Q: The target is the bacterial small ribosomal subunit protein bS20, with this sequence: MAHHKSAIKRIRTSEAARLRNRNNRSRMKTALKKWRDLIEEGKLEEAKLAFPKLMSHIMSLPAKGTLKKQTASRKISRLAVELQKAFASAQSQPTA

The starting antibody Fv is: VH: EVQLVESGGGLVQPKGSLKLSCAASGFDFSDRRMNWVRQAPGKGLEWVARIGNKPKSYVTYYADSVKDRFTISRDDSQSMLYLQMNNLKTEDTAMYYCVRGSMSYWGQGTSVTVSS VL: DIQMTQSPASLSASVGETVTITCRASGNIGDQLAWFQQKQGKSPQLLVYNADFLEDGVPSRFSGSGSGTQYSLKINSLQPEDFGSYYCQHSDLITATFGGGTKLEIK

A: Nothing here has been assayed; every structure and every effect on binding is a prediction.

Q: Numbering each chain sequentially, VL Tyr49 is a framework residue resting against target Arg36. Would you expect alanine in its place to help the binder engage the target?

A: No, it should hinder engagement greatly. The design gets no reliable docking arrangement, so the starting sequence stays. An aromatic ring offers arginine a broad face to lie on, which a methyl group probably cannot replace.

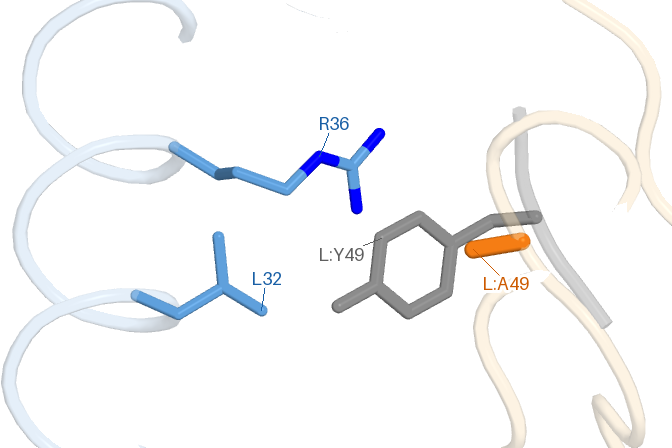
Alanine in place of VL Tyr49, overlaid on the earlier pose near target Leu32 and Arg36, with the old side chain gray, the new one orange and target residues blue. These views use one predicted model apiece and draw its polar contacts as dashes; a bond that most other predictions lack is treated as absent in the text.

Q: VL Leu93, in CDR-L3, contacts target Ala86 and Ser89. Briefly: histidine there, and binding?

A: It is predicted to improve it, making this the best design so far. His93 sits against target Lys85 and Ala86, and VL Gln32 gains contact with target Glu82. A polar ring may suit this partly charged stretch of helix better than leucine does.

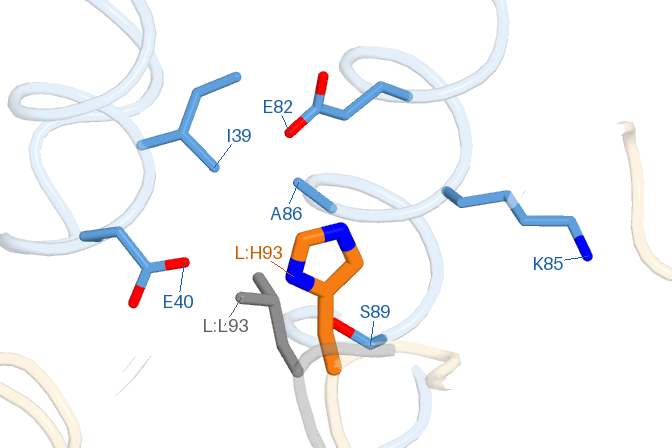
Histidine in place of VL Leu93, with target Glu82, Lys85, Ala86 and Ser89.

Q: With His93 carried forward, take leucine in place of VL Tyr49, the partner of target Arg36. Does this bind less well than the best design so far?

A: Yes, it is predicted to bind far less well, and its placement is uncertain. Since neither alanine nor leucine substitutes, Arg36 probably needs tyrosine's ring or hydroxyl more than a merely hydrophobic neighbor.

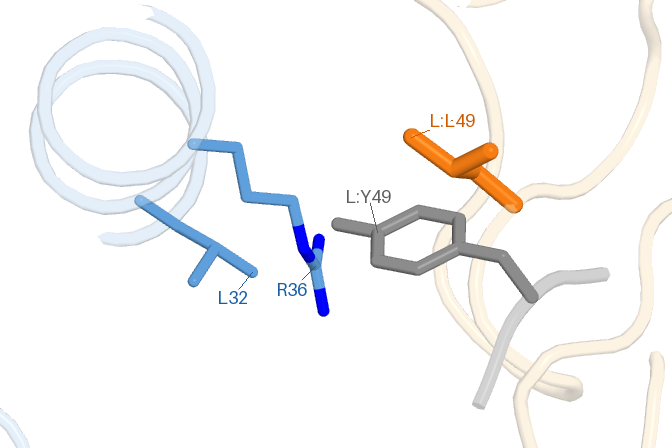
Leucine in place of VL Tyr49, with target Leu32 and Arg36.

Q: VL Asp52, in CDR-L2, forms salt bridges with target Arg74, Lys75 and Arg78, plus a backbone hydrogen bond with Lys75. It also lies against Arg78. Should glutamate there help?

A: No, it should hinder engagement severely, and no trustworthy complex emerges. The charge is unchanged, so the extra methylene may carry the carboxylate past the spot where it can serve all three partners.

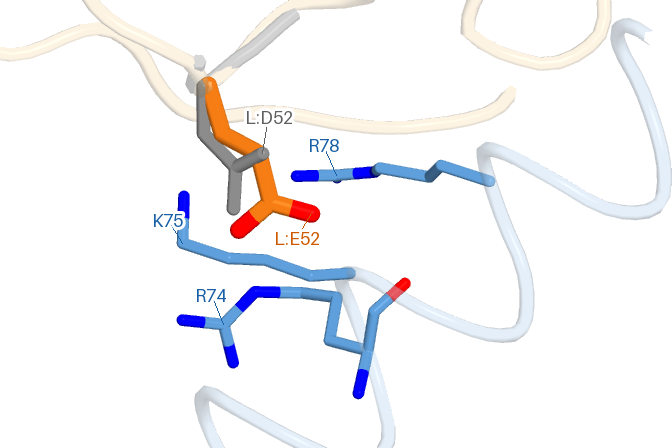
Glutamate in place of VL Asp52, overlaid on the earlier pose with target Arg74, Lys75 and Arg78.

Q: VL Phe53 nestles against target Leu32, Lys75 and Leu79. What does tyrosine in its place do to binding?

A: It impairs predicted binding badly, leaving the docking unresolved. Two leucines and a lysine's hydrocarbon stem make a greasy patch, where an added hydroxyl may find neither room nor a hydrogen-bond partner.

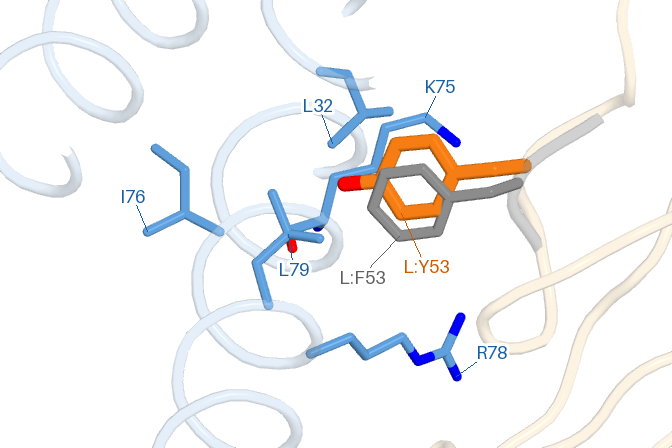
Tyrosine in place of VL Phe53, overlaid on the earlier pose with target Leu32, Lys75, Arg78 and Leu79.

Q: VL Asp31, in CDR-L1, lies against target Arg78 and forms a salt bridge with it. Does a design with asparagine there bind less well?

A: Yes, much less well in the prediction, with no dependable fit. Asparagine keeps nearly the same shape but is neutral, which suggests that the negative charge is what matters beside Arg78.

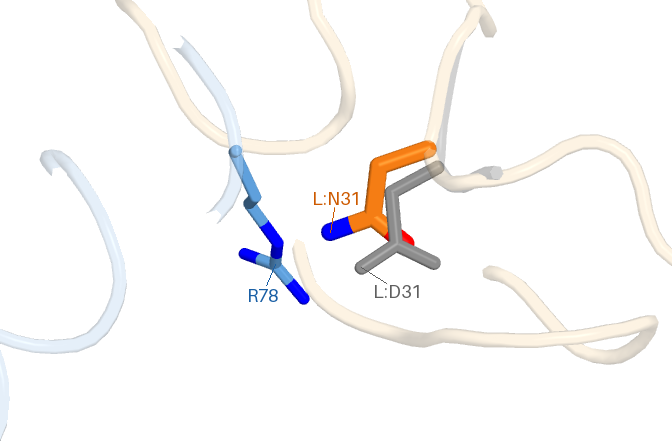
Asparagine in place of VL Asp31, overlaid on the earlier pose with target Arg78.

Q: VL Gln32 touches target Glu82 and Lys85. Would you expect arginine in its place to help?

A: No, it should hinder engagement considerably. Arg32 does form a salt bridge with Glu82, and VL His93 picks up target Ser89. But VL Ile29 loses its backbone hydrogen bond with Lys85, His93 loses contact with Lys85, and VL Ile94 leaves Ser89. The new ion pair seems to cost more in neighboring contacts than it returns.

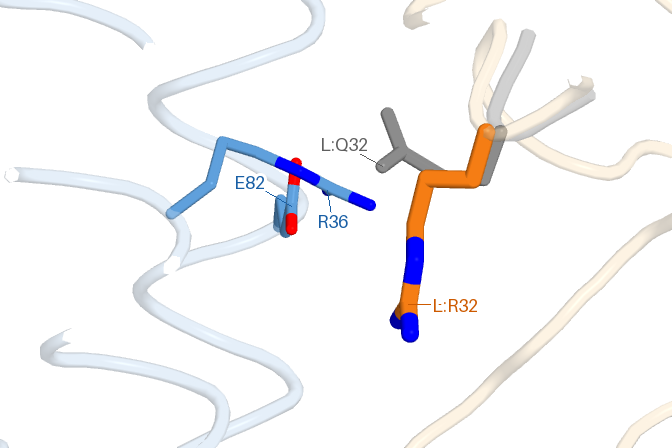
Arginine in place of VL Gln32, with the old binder overlaid on the new pose near target Arg36 and Glu82.

Q: VH Asp31, in CDR-H1, touches target Glu41, bringing two negative charges close together. Briefly: lysine there, and binding?

A: No appreciable effect is predicted, so the mutation is not kept. Lys31 still touches Glu41 and removes the like-charge pairing, but makes no salt bridge. Charge here appears to count for little, perhaps because water screens it.

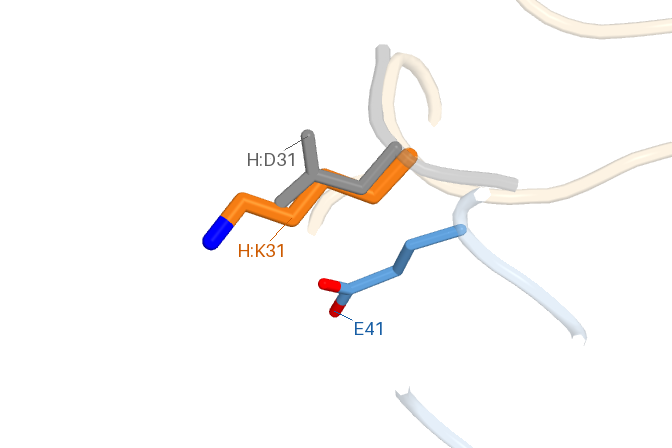
Lysine in place of VH Asp31, with target Glu41.

Q: Consider isoleucine in place of VL Phe53, the ring against target Leu32, Lys75 and Leu79. Does that design bind less well?

A: Yes, predicted binding is far poorer, and the binder cannot be placed with confidence. Isoleucine is hydrophobic but shorter and branched. Together with the tyrosine result, this suggests that the patch favors a flat, wholly nonpolar ring.

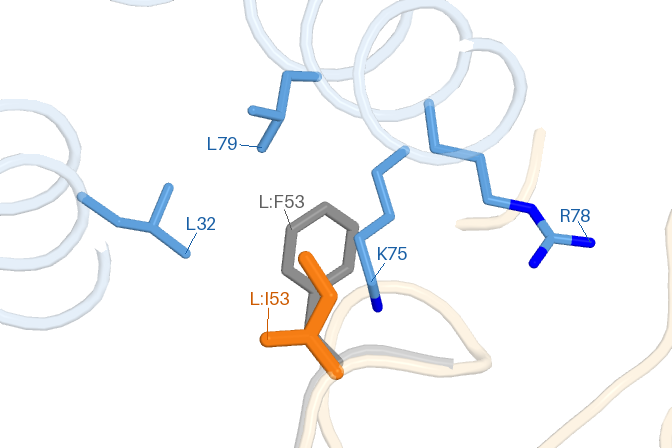
Isoleucine in place of VL Phe53, overlaid on the earlier pose with target Leu32, Lys75, Arg78 and Leu79.

Q: Should leucine in place of VL Asp52, which pairs with target Arg74, Lys75 and Arg78, help engagement?

A: No, it should hinder it greatly, and no credible binding mode appears. Leucine has similar reach without the charge, whereas glutamate has the charge with longer reach. The basic cluster apparently needs both short length and negative charge.

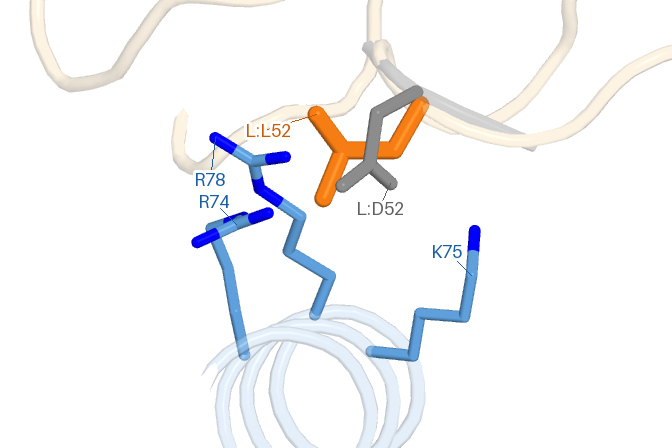
Leucine in place of VL Asp52, overlaid on the earlier pose with target Arg74, Lys75 and Arg78.

Q: VL Asn50, in CDR-L2, hydrogen-bonds to target Glu82. What does tryptophan there mean for binding?

A: A large predicted impairment, with the arrangement of the complex left in doubt. The bulky indole probably crowds the site and cannot reproduce the small amide's hydrogen bond.

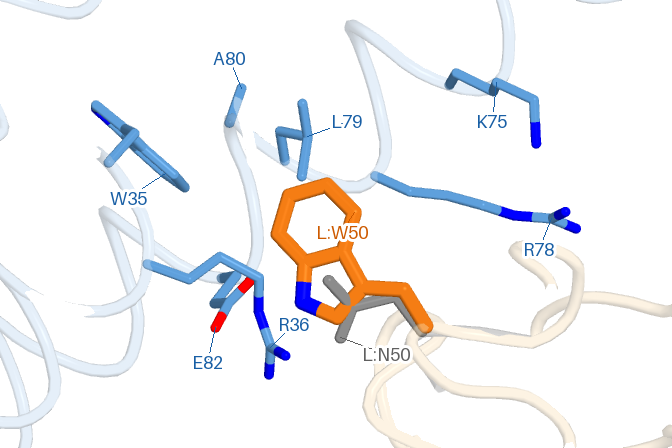
Tryptophan in place of VL Asn50, overlaid on the earlier pose with target residues including Arg36, Arg78, Leu79 and Glu82.

Q: VH Asn53, in CDR-H2, hydrogen-bonds to the backbone of target Glu41. Does tyrosine in its place bind less well?

A: Yes, it is expected to bind far less well, and its position on the target is unclear. Bonding to a backbone takes precise spacing, which the much longer tyrosine is unlikely to preserve.

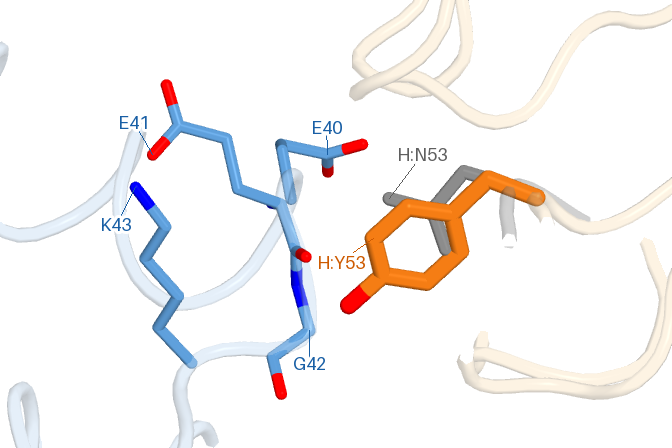
Tyrosine in place of VH Asn53, overlaid on the earlier pose with target Glu40, Glu41, Gly42 and Lys43.

Q: Would you expect aspartate in place of that same VH Asn53, at the backbone of target Glu41, to help?

A: No, it should hinder engagement sharply, again without a reliable structure. Aspartate matches the size but cannot donate a hydrogen bond, and it brings negative charge near target Glu40 and Glu41. Both mutations point toward a need for a compact, neutral donor.

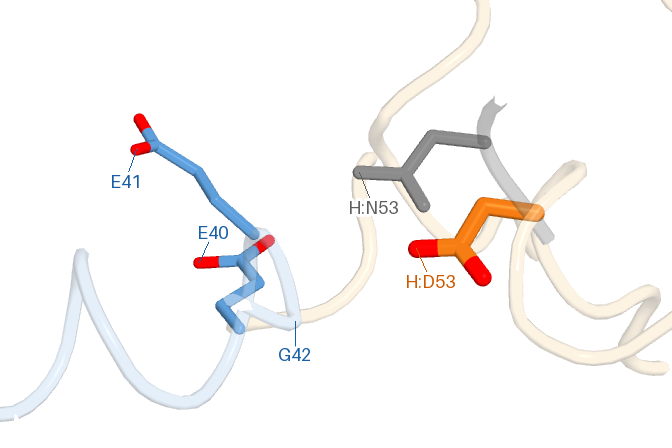
Aspartate in place of VH Asn53, with target Glu40, Glu41 and Gly42.

Q: VL Ala51, in CDR-L2, only grazes target Arg78. Briefly: valine there, and binding?

A: It improves predicted binding, and this becomes the best design so far. Val51 now rests on Arg78, while VL Asp52 gives up its close packing there. VL Gln32 gains a hydrogen bond to the Arg78 backbone and contact with target Val81. The two added methyl groups plausibly fill spare room beside the arginine.

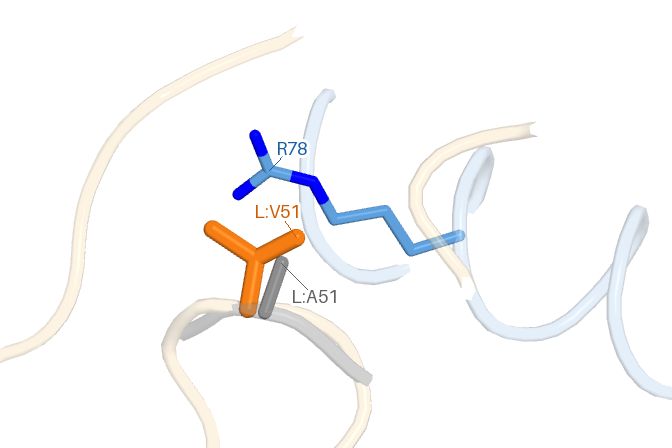
Valine in place of VL Ala51, with target Arg78.

Q: In the design carrying VL His93 and Val51, VH Arg33 makes only slight contact with target Glu40. Does lysine in its place bind less well?

A: No, it is predicted to bind about as well, and Arg33 stays. Lys33 also just brushes Glu40, while VL Gln32 loses its hydrogen bond to the backbone of target Arg78. Either positive side chain seems adequate for so loose a contact.

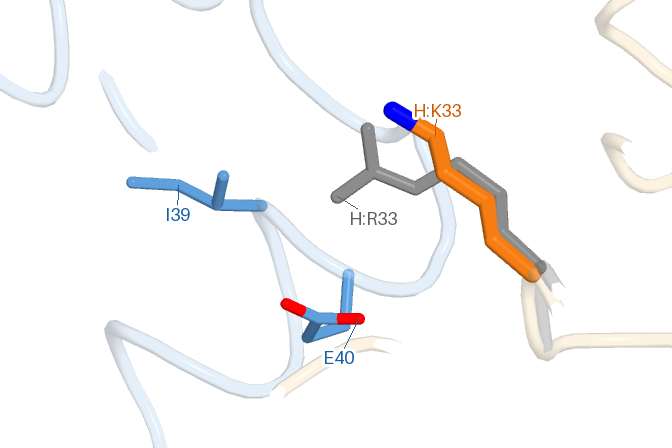
Lysine in place of VH Arg33, with target Ile39 and Glu40.

Q: VH Lys56, in CDR-H2, skims target Gly42, Leu44, Ala86, Ser89, Ala90 and Gln93. Should glutamine in its place help?

A: Yes, it should help, and the mutation is kept. Gln56 only lightly touches target Glu40 and Gly42, while VL His93 gains a hydrogen bond to the backbone of target Glu82. The local contacts do not explain the gain, though a small shift of the whole binder might.

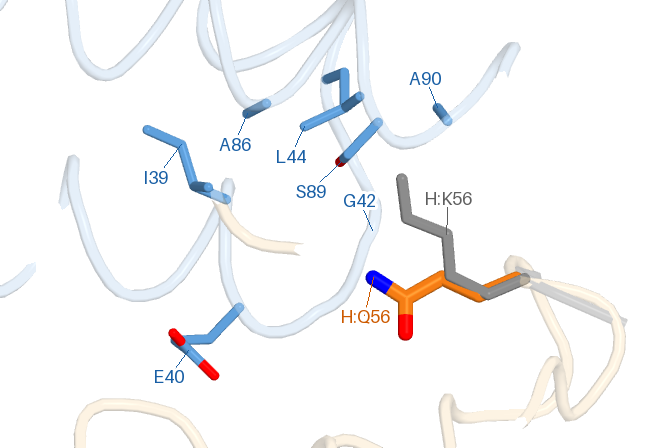
Glutamine in place of VH Lys56, with target residues including Glu40, Gly42, Leu44, Ala86 and Ser89.

Q: Which design comes out best overall?

A: The one with histidine in place of VL Leu93, valine in place of VL Ala51 and glutamine in place of VH Lys56. It is predicted to bind far better than the start, although its modelled interface is only moderately certain. Its sequence is: VH: EVQLVESGGGLVQPKGSLKLSCAASGFDFSDRRMNWVRQAPGKGLEWVARIGNKPQSYVTYYADSVKDRFTISRDDSQSMLYLQMNNLKTEDTAMYYCVRGSMSYWGQGTSVTVSS VL: DIQMTQSPASLSASVGETVTITCRASGNIGDQLAWFQQKQGKSPQLLVYNVDFLEDGVPSRFSGSGSGTQYSLKINSLQPEDFGSYYCQHSDHITATFGGGTKLEIK

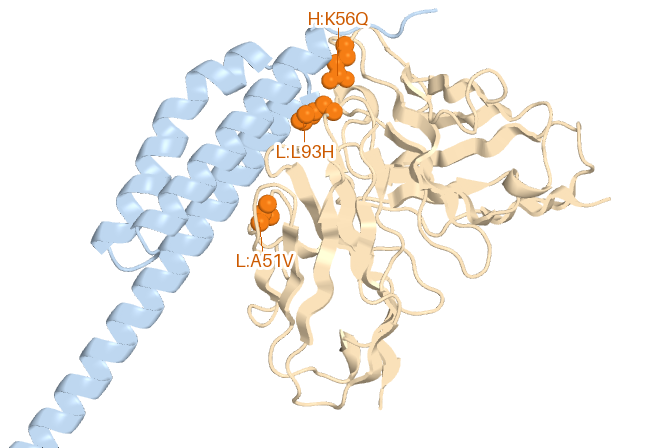
The whole final complex, with the target pale blue, the binder pale orange and side chains that differ from the start as orange spheres.

Q: What does this target want from a binder?

A: The predictions favor short acidic side chains facing its basic helix: VL Asp31 at target Arg78, and VL Asp52 at target Lys75 and Arg78. They favor two aromatic contacts, VL Tyr49 on target Arg36 and VL Phe53 on target Leu32, Lys75 and Leu79. Small neutral amides supply hydrogen bonds, from VL Asn50 to target Glu82 and from VH Asn53 to the backbone of target Glu41.

Around that core, they favor compact hydrophobic VL Val51 against target Arg78, polar VL Gln32 and His93 along the target helix from Arg78 to Ala86, and neutral glutamine at VH position 56. VH positions 31 and 33 each tolerate lysine without benefit.

The predictions argue against lengthening or neutralizing the key aspartates, removing either ring, adding a hydroxyl to VL Phe53, enlarging either asparagine or making VH Asn53 acidic. They also disfavor arginine at VL position 32, where a new salt bridge comes at the expense of surrounding contacts.